Target, the ATP synthase epsilon chain from Spirochaetota: MKKIACTILTPERNLFDGEIAFAVVDAHNGEMGFLVDHAPLISELGVGEVRLSDGKSTEYFVVEGGIVEIRTNKMIILAEKASKKEELDKRELEIQLHELLELKEKEYKAFSLEWMQLVDQEHRLKARIKVAGR

Starting design, an 86-residue minibinder: MSEEHFLAIANGEVNYFINKLVREYGLDPSEVEEVRRGLIAVRDEGMEVFRSQPNPDAYLILLKVHTKLRLTAMELAAKIMERRRQ

Computed backbone of the complex, before any changes:
């Protein structure tokens, strides 16, 4: 049975390298599914979940910025930052989110660079928490 | 990876960040052009790095370009929003 050769890379490490039956990527405009013999595609990855299935089990990751490319049943995910579900501590992340939201409420200059950075971090923490709960 | 392939990916990223900023901030045409110029400069720097290496790690270079595009897009958006307040 045909499989997709999938790799997830960050600047620091190779987070996944294996054969999969399908992938689901939580892209900016919704979920994208990748099956065997998918047409060539390059797409932007924002902040979201990646699910990789070999047909028997599913592995969950959060990806925080990057690019996905698939062609000839080879899939590469290039991520600025990524974590496997098992690396995420949901309770710790929830504490960090509450602290961030308090700081964000005190930022009084909407759309300043500092405010935009807090909004970005909020989005990342929420994505991490979601994947941690999978 | 060919230069054509690298450029196709990098251009897709420039367009992605432009469209994101237009959607999020409602940029007018002059603001769009300002963003485009800033992001194209980042793309061009990445192209120079790619061309300058005899055996480039294209995916690593593209990932660095992506990061710089994201940070530059945020800085440009903040600059535009500050200018609108004045």
């Amino acid at each position: 049975m045909k499989k997709i050769a999938c790799t997830i890379l960050t600047p620091e490490r190779n987070l996944f390298d294996g054969e999969i039956a399908f992938a689901v990527v939580d892209a900016h405009n919704g979920e994208m599914g990748f099956l065997v013999d998918h047409a060539p595609l390059i797409s932007e990855l924002g902040v979201g979940e990646v699910r990789l299935s070999d047909g028997k089990s599913t592995e969950y990751f959060v990806v925080e910025g990057g690019i996905v490319e698939i062609r000839t049943n080879k899939m590469i995910i290039l991520a600025e930052k990524a974590s496997k579900k098992e690396e995420l501590d949901k309770r710790e992340l929830e504490i960090q989110l509450h602290e961030l939201l308090e700081l964000k409420e005190k930022e009084y200059k909407a759309f300043s660079l500092e405010w935009m950075q807090l909004v970005d971090q909020e989005h990342r923490l929420k994505a991490r928490i979601k994947v941690a709960g999978r | 990876m060919s230069e054509e392939h690298f450029l196709a990916i990098a251009n897709g990223e420039v367009n992605y960040f432009i469209n994101k900023l237009v959607r999020e901030y409602g940029l007018d045409p002059s603001e769009v052009e300002e963003v485009r110029r800033g992001l194209i400069a980042v793309r061009d720097e990445g192209m120079e790095v790619f061309r300058s290496q005899p055996n480039p790690d294209a995916y690593l270079i593209l990932l660095k370009v992506h990061t710089k595009l994201r940070l530059t897009a945020m800085e440009l958006a903040a600059k535009i929003m500050e200018r609108r307040r004045q």

The site has two parts. Binder helices 1 and 3 cover a sheet of target strands, where hydrophobic Ile42, Ile67 and Leu78 lie alongside acidic Glu44, Glu69 and the loop residue Glu80. Farther along, the binder meets a helical stretch of the target bearing Leu113, Met116 and Asp120, and the preceding loop with Lys109 and Phe111. All structures and outcomes here are computed predictions, not measurements.

## Candidate 1: L63I

Binder Leu63, in helix 3, rests against target Pro11, Leu78, Ala79 and Glu80. With L63I, modelled binding rises. Isoleucine trades target Ala79 and Glu80 for Thr10, while binder Leu60 gains contact with Pro11. The branch near the backbone may fit this nonpolar patch better. L63I enters the parent sequence.

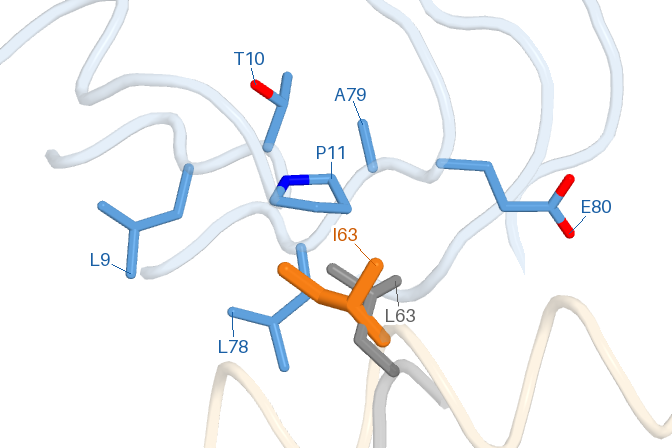
L63I, old side chain gray and new orange, with target residues including Thr10, Pro11 and Leu78 in blue. Dashes in these pictures mark polar contacts in a single prediction; the discussion ignores those that don't recur across predictions.

## Candidate 2: H5K

In helix 1, binder His5 hydrogen-bonds to target Glu69. Predicted affinity after H5K is reduced, so histidine stays. Lysine forms a salt bridge with the same glutamate, but the attraction may not repay the cost of desolvating and ordering a long, charged side chain.

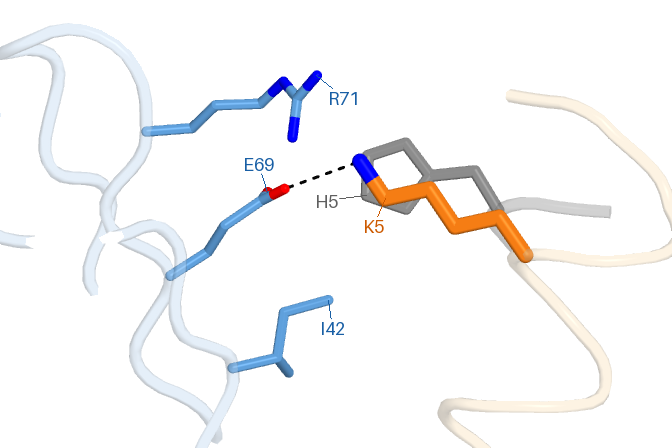
H5K with target Ile42, Glu69 and Arg71.

## Candidate 3: E75L

Binder Glu75, in helix 3, lies against target Leu113. With E75L, computed association is strongly disfavored relative to the parent sequence, which keeps glutamate. The variant cannot be placed reliably on the target, so no contacts explain the loss, although leucine looks a natural partner for Leu113.

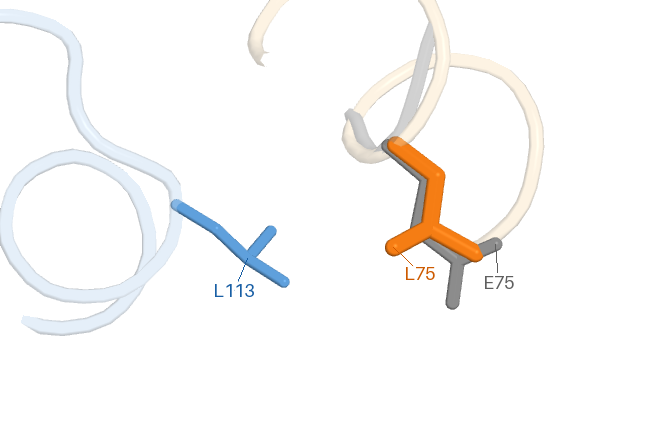
E75L laid onto the parent's pose, beside target Leu113.

## Candidate 4: A78V

Binder Ala78, in helix 3, nestles against target Leu113 and Met116. Predicted binding with A78V worsens sharply, and alanine stays. Valine touches only Leu113. Binder Tyr25 also loses target Met116, binder Met74 loses target Gln117, and binder Arg70 loses a salt bridge to target Asp120. The extra bulk probably wedges the helices apart.

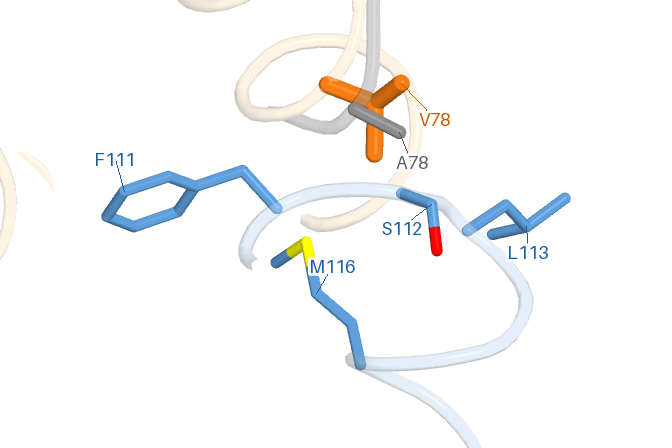
A78V with target Phe111, Ser112, Leu113 and Met116.

## Candidate 5: E13P

Binder Glu13, in helix 1, touches target Ile67 and Glu44, bringing two negative charges together. Our model suggests that E13P greatly enhances recognition of the target. Proline keeps the Ile67 contact, and binder His66 now packs against target Glu44 and Ile67. Relief of charge repulsion likely outweighs proline's usual cost in a helix, though a change in backbone shape could also contribute. E13P is carried forward.

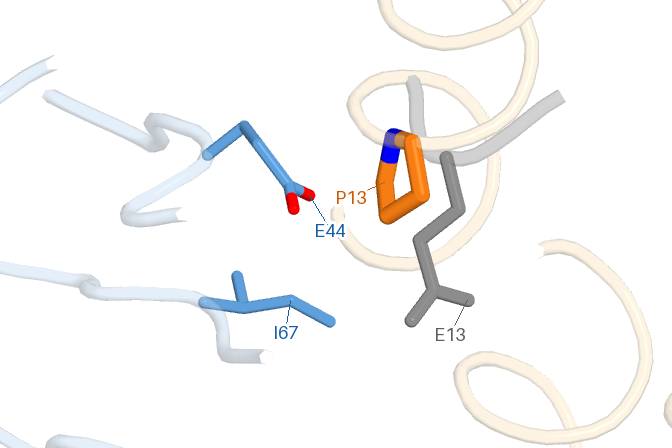
E13P with target Glu44 and Ile67.

## Candidate 6: I63K

In the parent sequence, Ile63 of helix 3 contacts target Leu9, Thr10, Pro11 and Leu78. With I63K, modelled binding drops steeply, so isoleucine remains. Lysine hydrogen-bonds to the Thr10 backbone but gives up both leucines. Binder His66 loses its packing against target Glu44 and its hydrogen bond to target Glu80, which bonds to binder Thr67 instead. A charge seems poorly suited to this hydrophobic patch.

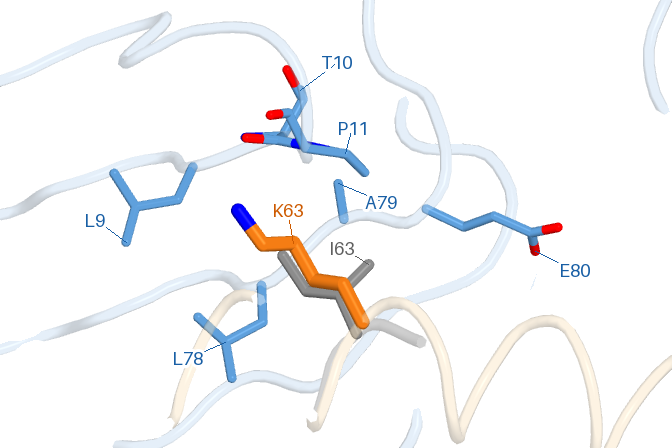
I63K among target residues including Leu9, Thr10, Pro11 and Leu78.

## Candidate 7: G12V

Binder Gly12, in helix 1, makes no consistent contact with the target. Predicted affinity after G12V is improved. Valine reaches target Ile42, Ser43 and Glu44, although binder His66 lets go of target Ile67. The new side chain probably fills empty space over the strand, and replacing glycine may also steady the helix. G12V joins the parent sequence.

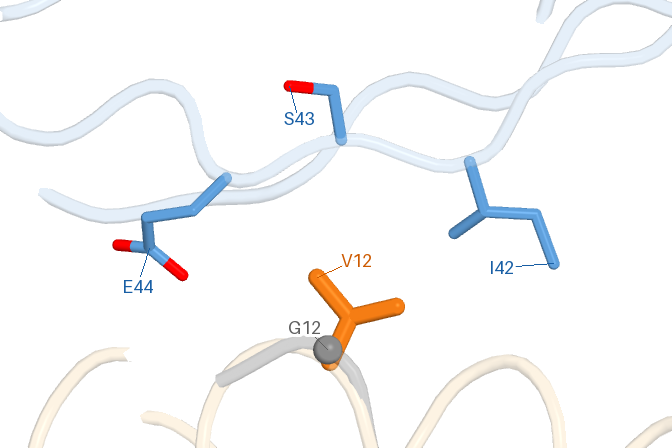
G12V with target Ile42, Ser43 and Glu44.

## Candidate 8: R23T

Binder Arg23, in helix 1, has no lasting partner on the target. With R23T, computed association is on par with the parent sequence, which stays as it is. Threonine finds no partner either, so the lost charge apparently matters little to the interface.

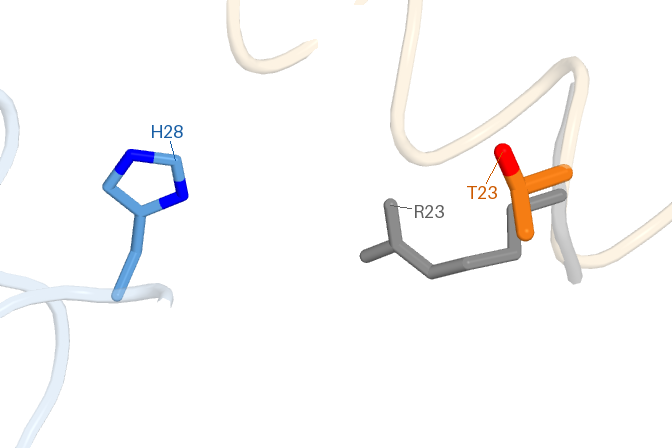
R23T with target His28.

## Candidate 9: R23L

The same unengaged binder arginine now becomes hydrophobic. Predicted binding with R23L holds, and the mutation is not kept. Leucine also stays clear of the target, while binder His66 regains target Ile67 without evident benefit. Position 23 appears to lie outside the working interface.

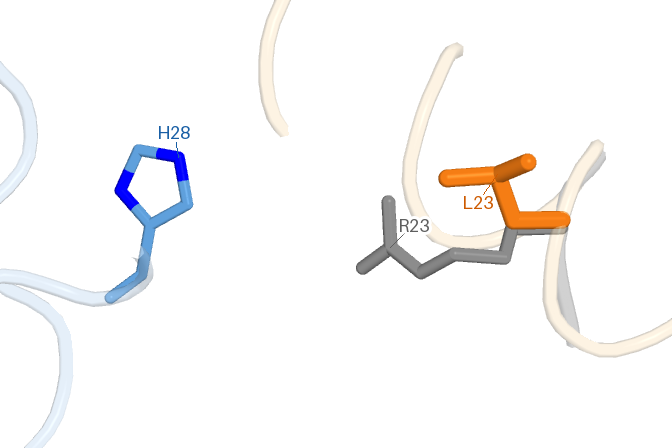
R23L with target His28.

## Candidate 10: T67Y

Binder Thr67, in helix 3, leans on target Glu80. Our model suggests that T67Y has little effect on recognition, and threonine stays. Tyrosine touches the same glutamate and nothing new, so its ring probably adds little useful packing.

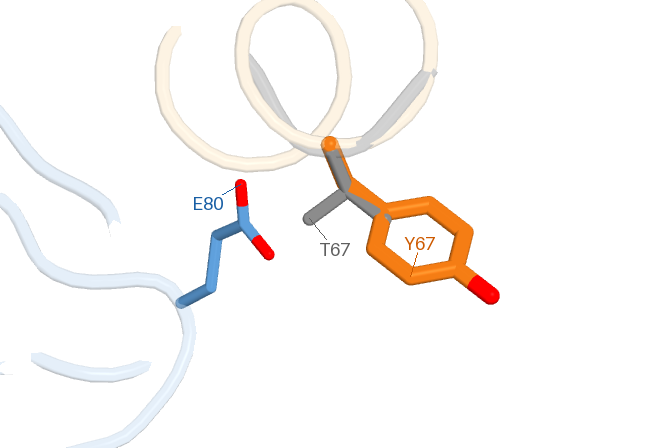
T67Y with target Glu80.

## Candidate 11: R85A

Near the end of helix 3, binder Arg85 hydrogen-bonds to the backbone of target Ala110 and lies against the similarly charged target Lys109. With R85A, modelled binding holds steady, and the parent sequence is retained. Alanine loses these contacts. Relief of repulsion may offset the lost hydrogen bond, or this helix end may simply contribute little.

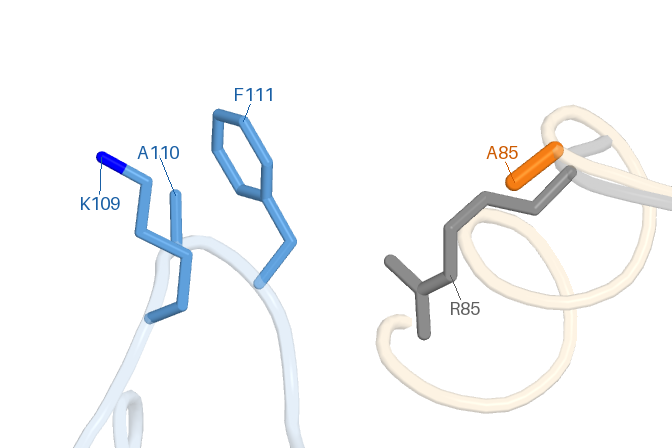
R85A with target Lys109, Ala110 and Phe111.

## Candidate 12: R70E

Binder Arg70, in helix 3, forms salt bridges with target Glu80 and Asp120 while sitting near target Arg124. Predicted affinity after R70E is greatly reduced, so arginine stays. Glutamate pairs with Arg124 but faces both acids, and binder His66 loses its hydrogen bond to the backbone of target Gly66. The acids appear to dominate the local charge preference.

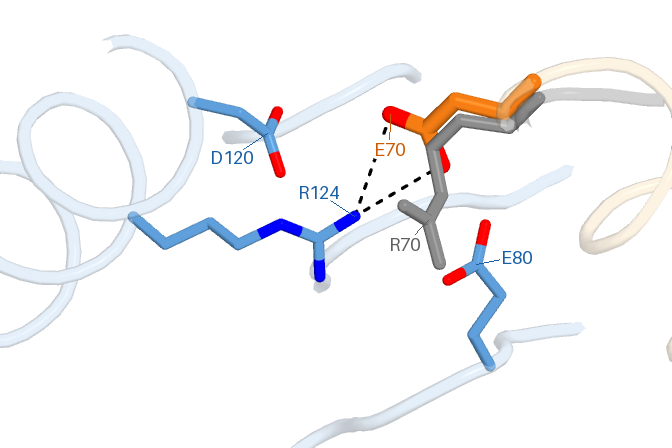
R70E with target Glu80, Asp120 and Arg124.

## Candidate 13: T67R

Here a positive side chain replaces binder Thr67, which touches target Glu80. With T67R, computed association roughly matches that of the parent sequence, and the mutation is set aside. Arginine packs against Glu80 and hydrogen-bonds to it through backbone, while binder His66 touches target Ile67. No salt bridge appears, which may explain why the charge brings no gain.

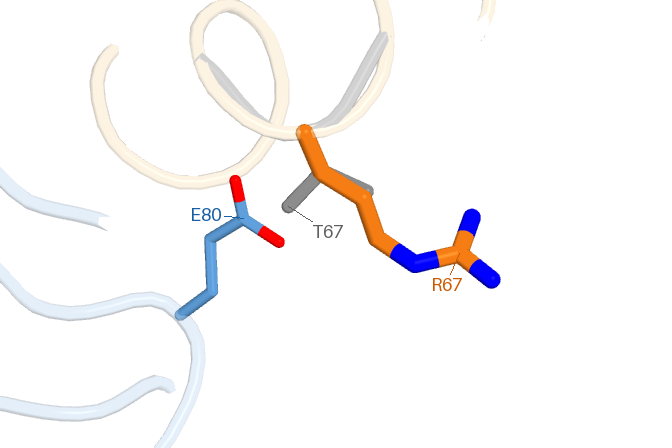
T67R with target Glu80.

## Candidate 14: E82Y

Binder Glu82, late in helix 3, forms a salt bridge with target Lys109. Predicted binding with E82Y holds, and glutamate remains. Tyrosine makes no stable target contact, and binder Arg85 no longer packs against Lys109. The salt bridge seems dispensable, as peripheral ion pairs in water often are.

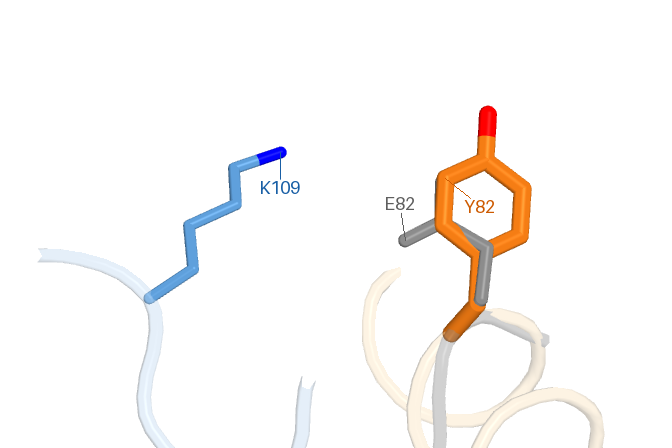
E82Y with target Lys109.

## Candidate 15: Y59N

Binder Tyr59, early in helix 3, covers target Leu9, Ile76 and Leu78. Our model suggests that Y59N leaves recognition about the same, so tyrosine stays. Asparagine still touches both leucines but loses Ile76, suggesting that the aromatic ring is not essential here.

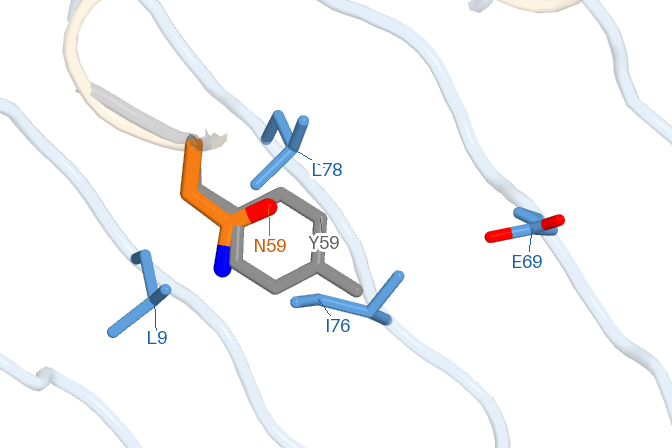
Y59N with target Leu9, Glu69, Ile76 and Leu78.

## Candidate 16: I9L

Binder Ile9, in helix 1, sits against target Ile67. With I9L, modelled binding holds steady, and the mutation is not adopted. Leucine additionally reaches target Ile42 and Glu69, and binder Thr67 gains a hydrogen bond to target Glu80. Either hydrophobic shape seems adequate; the contacts do not explain why the wider reach brings no gain.

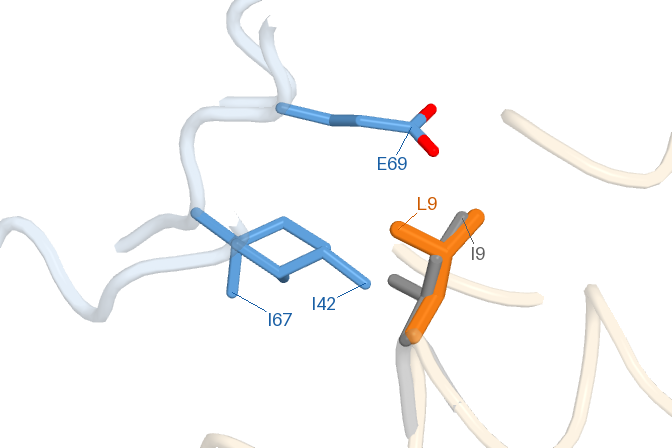
I9L with target Ile42, Ile67 and Glu69.

## The resulting design and the target's preferences

The best design carries G12V+E13P+L63I and is predicted to bind far better than the start, in a confidently modelled complex.

Its sequence: MSEEHFLAIANVPVNYFINKLVREYGLDPSEVEEVRRGLIAVRDEGMEVFRSQPNPDAYLILIKVHTKLRLTAMELAAKIMERRRQ

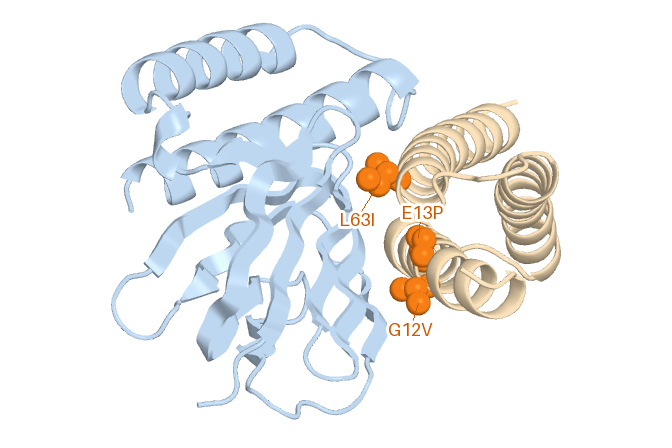
The whole complex, target pale blue and binder pale orange, with the side chains of G12V+E13P+L63I as orange spheres.

Over the target's sheet, the predictions favor compact nonpolar side chains on the binder: valine at 12 against the Ile42 to Glu44 strand, proline rather than glutamate at 13 against Ile67, and isoleucine at 63 on the Leu9, Pro11 and Leu78 patch. The target's acids take specific partners, with binder His5 preferred to lysine at Glu69 and binder Arg70 bridging Glu80 and Asp120. Binder His66 hydrogen-bonds to target Glu44, Gly66 and Glu80, and binder Met74 lies along the target helix. Both look central, though neither is varied.

Against target Leu113 and Met116, the predictions favor a small residue, alanine, at binder position 78. They also favor keeping Glu75 over leucine, for reasons that remain unclear. They weigh against added bulk at 78, lysine at 63, and negative charge at 13 or 70. Binder positions 9, 23, 59, 67, 82 and 85 tolerate the single mutations tried, with no predicted gain.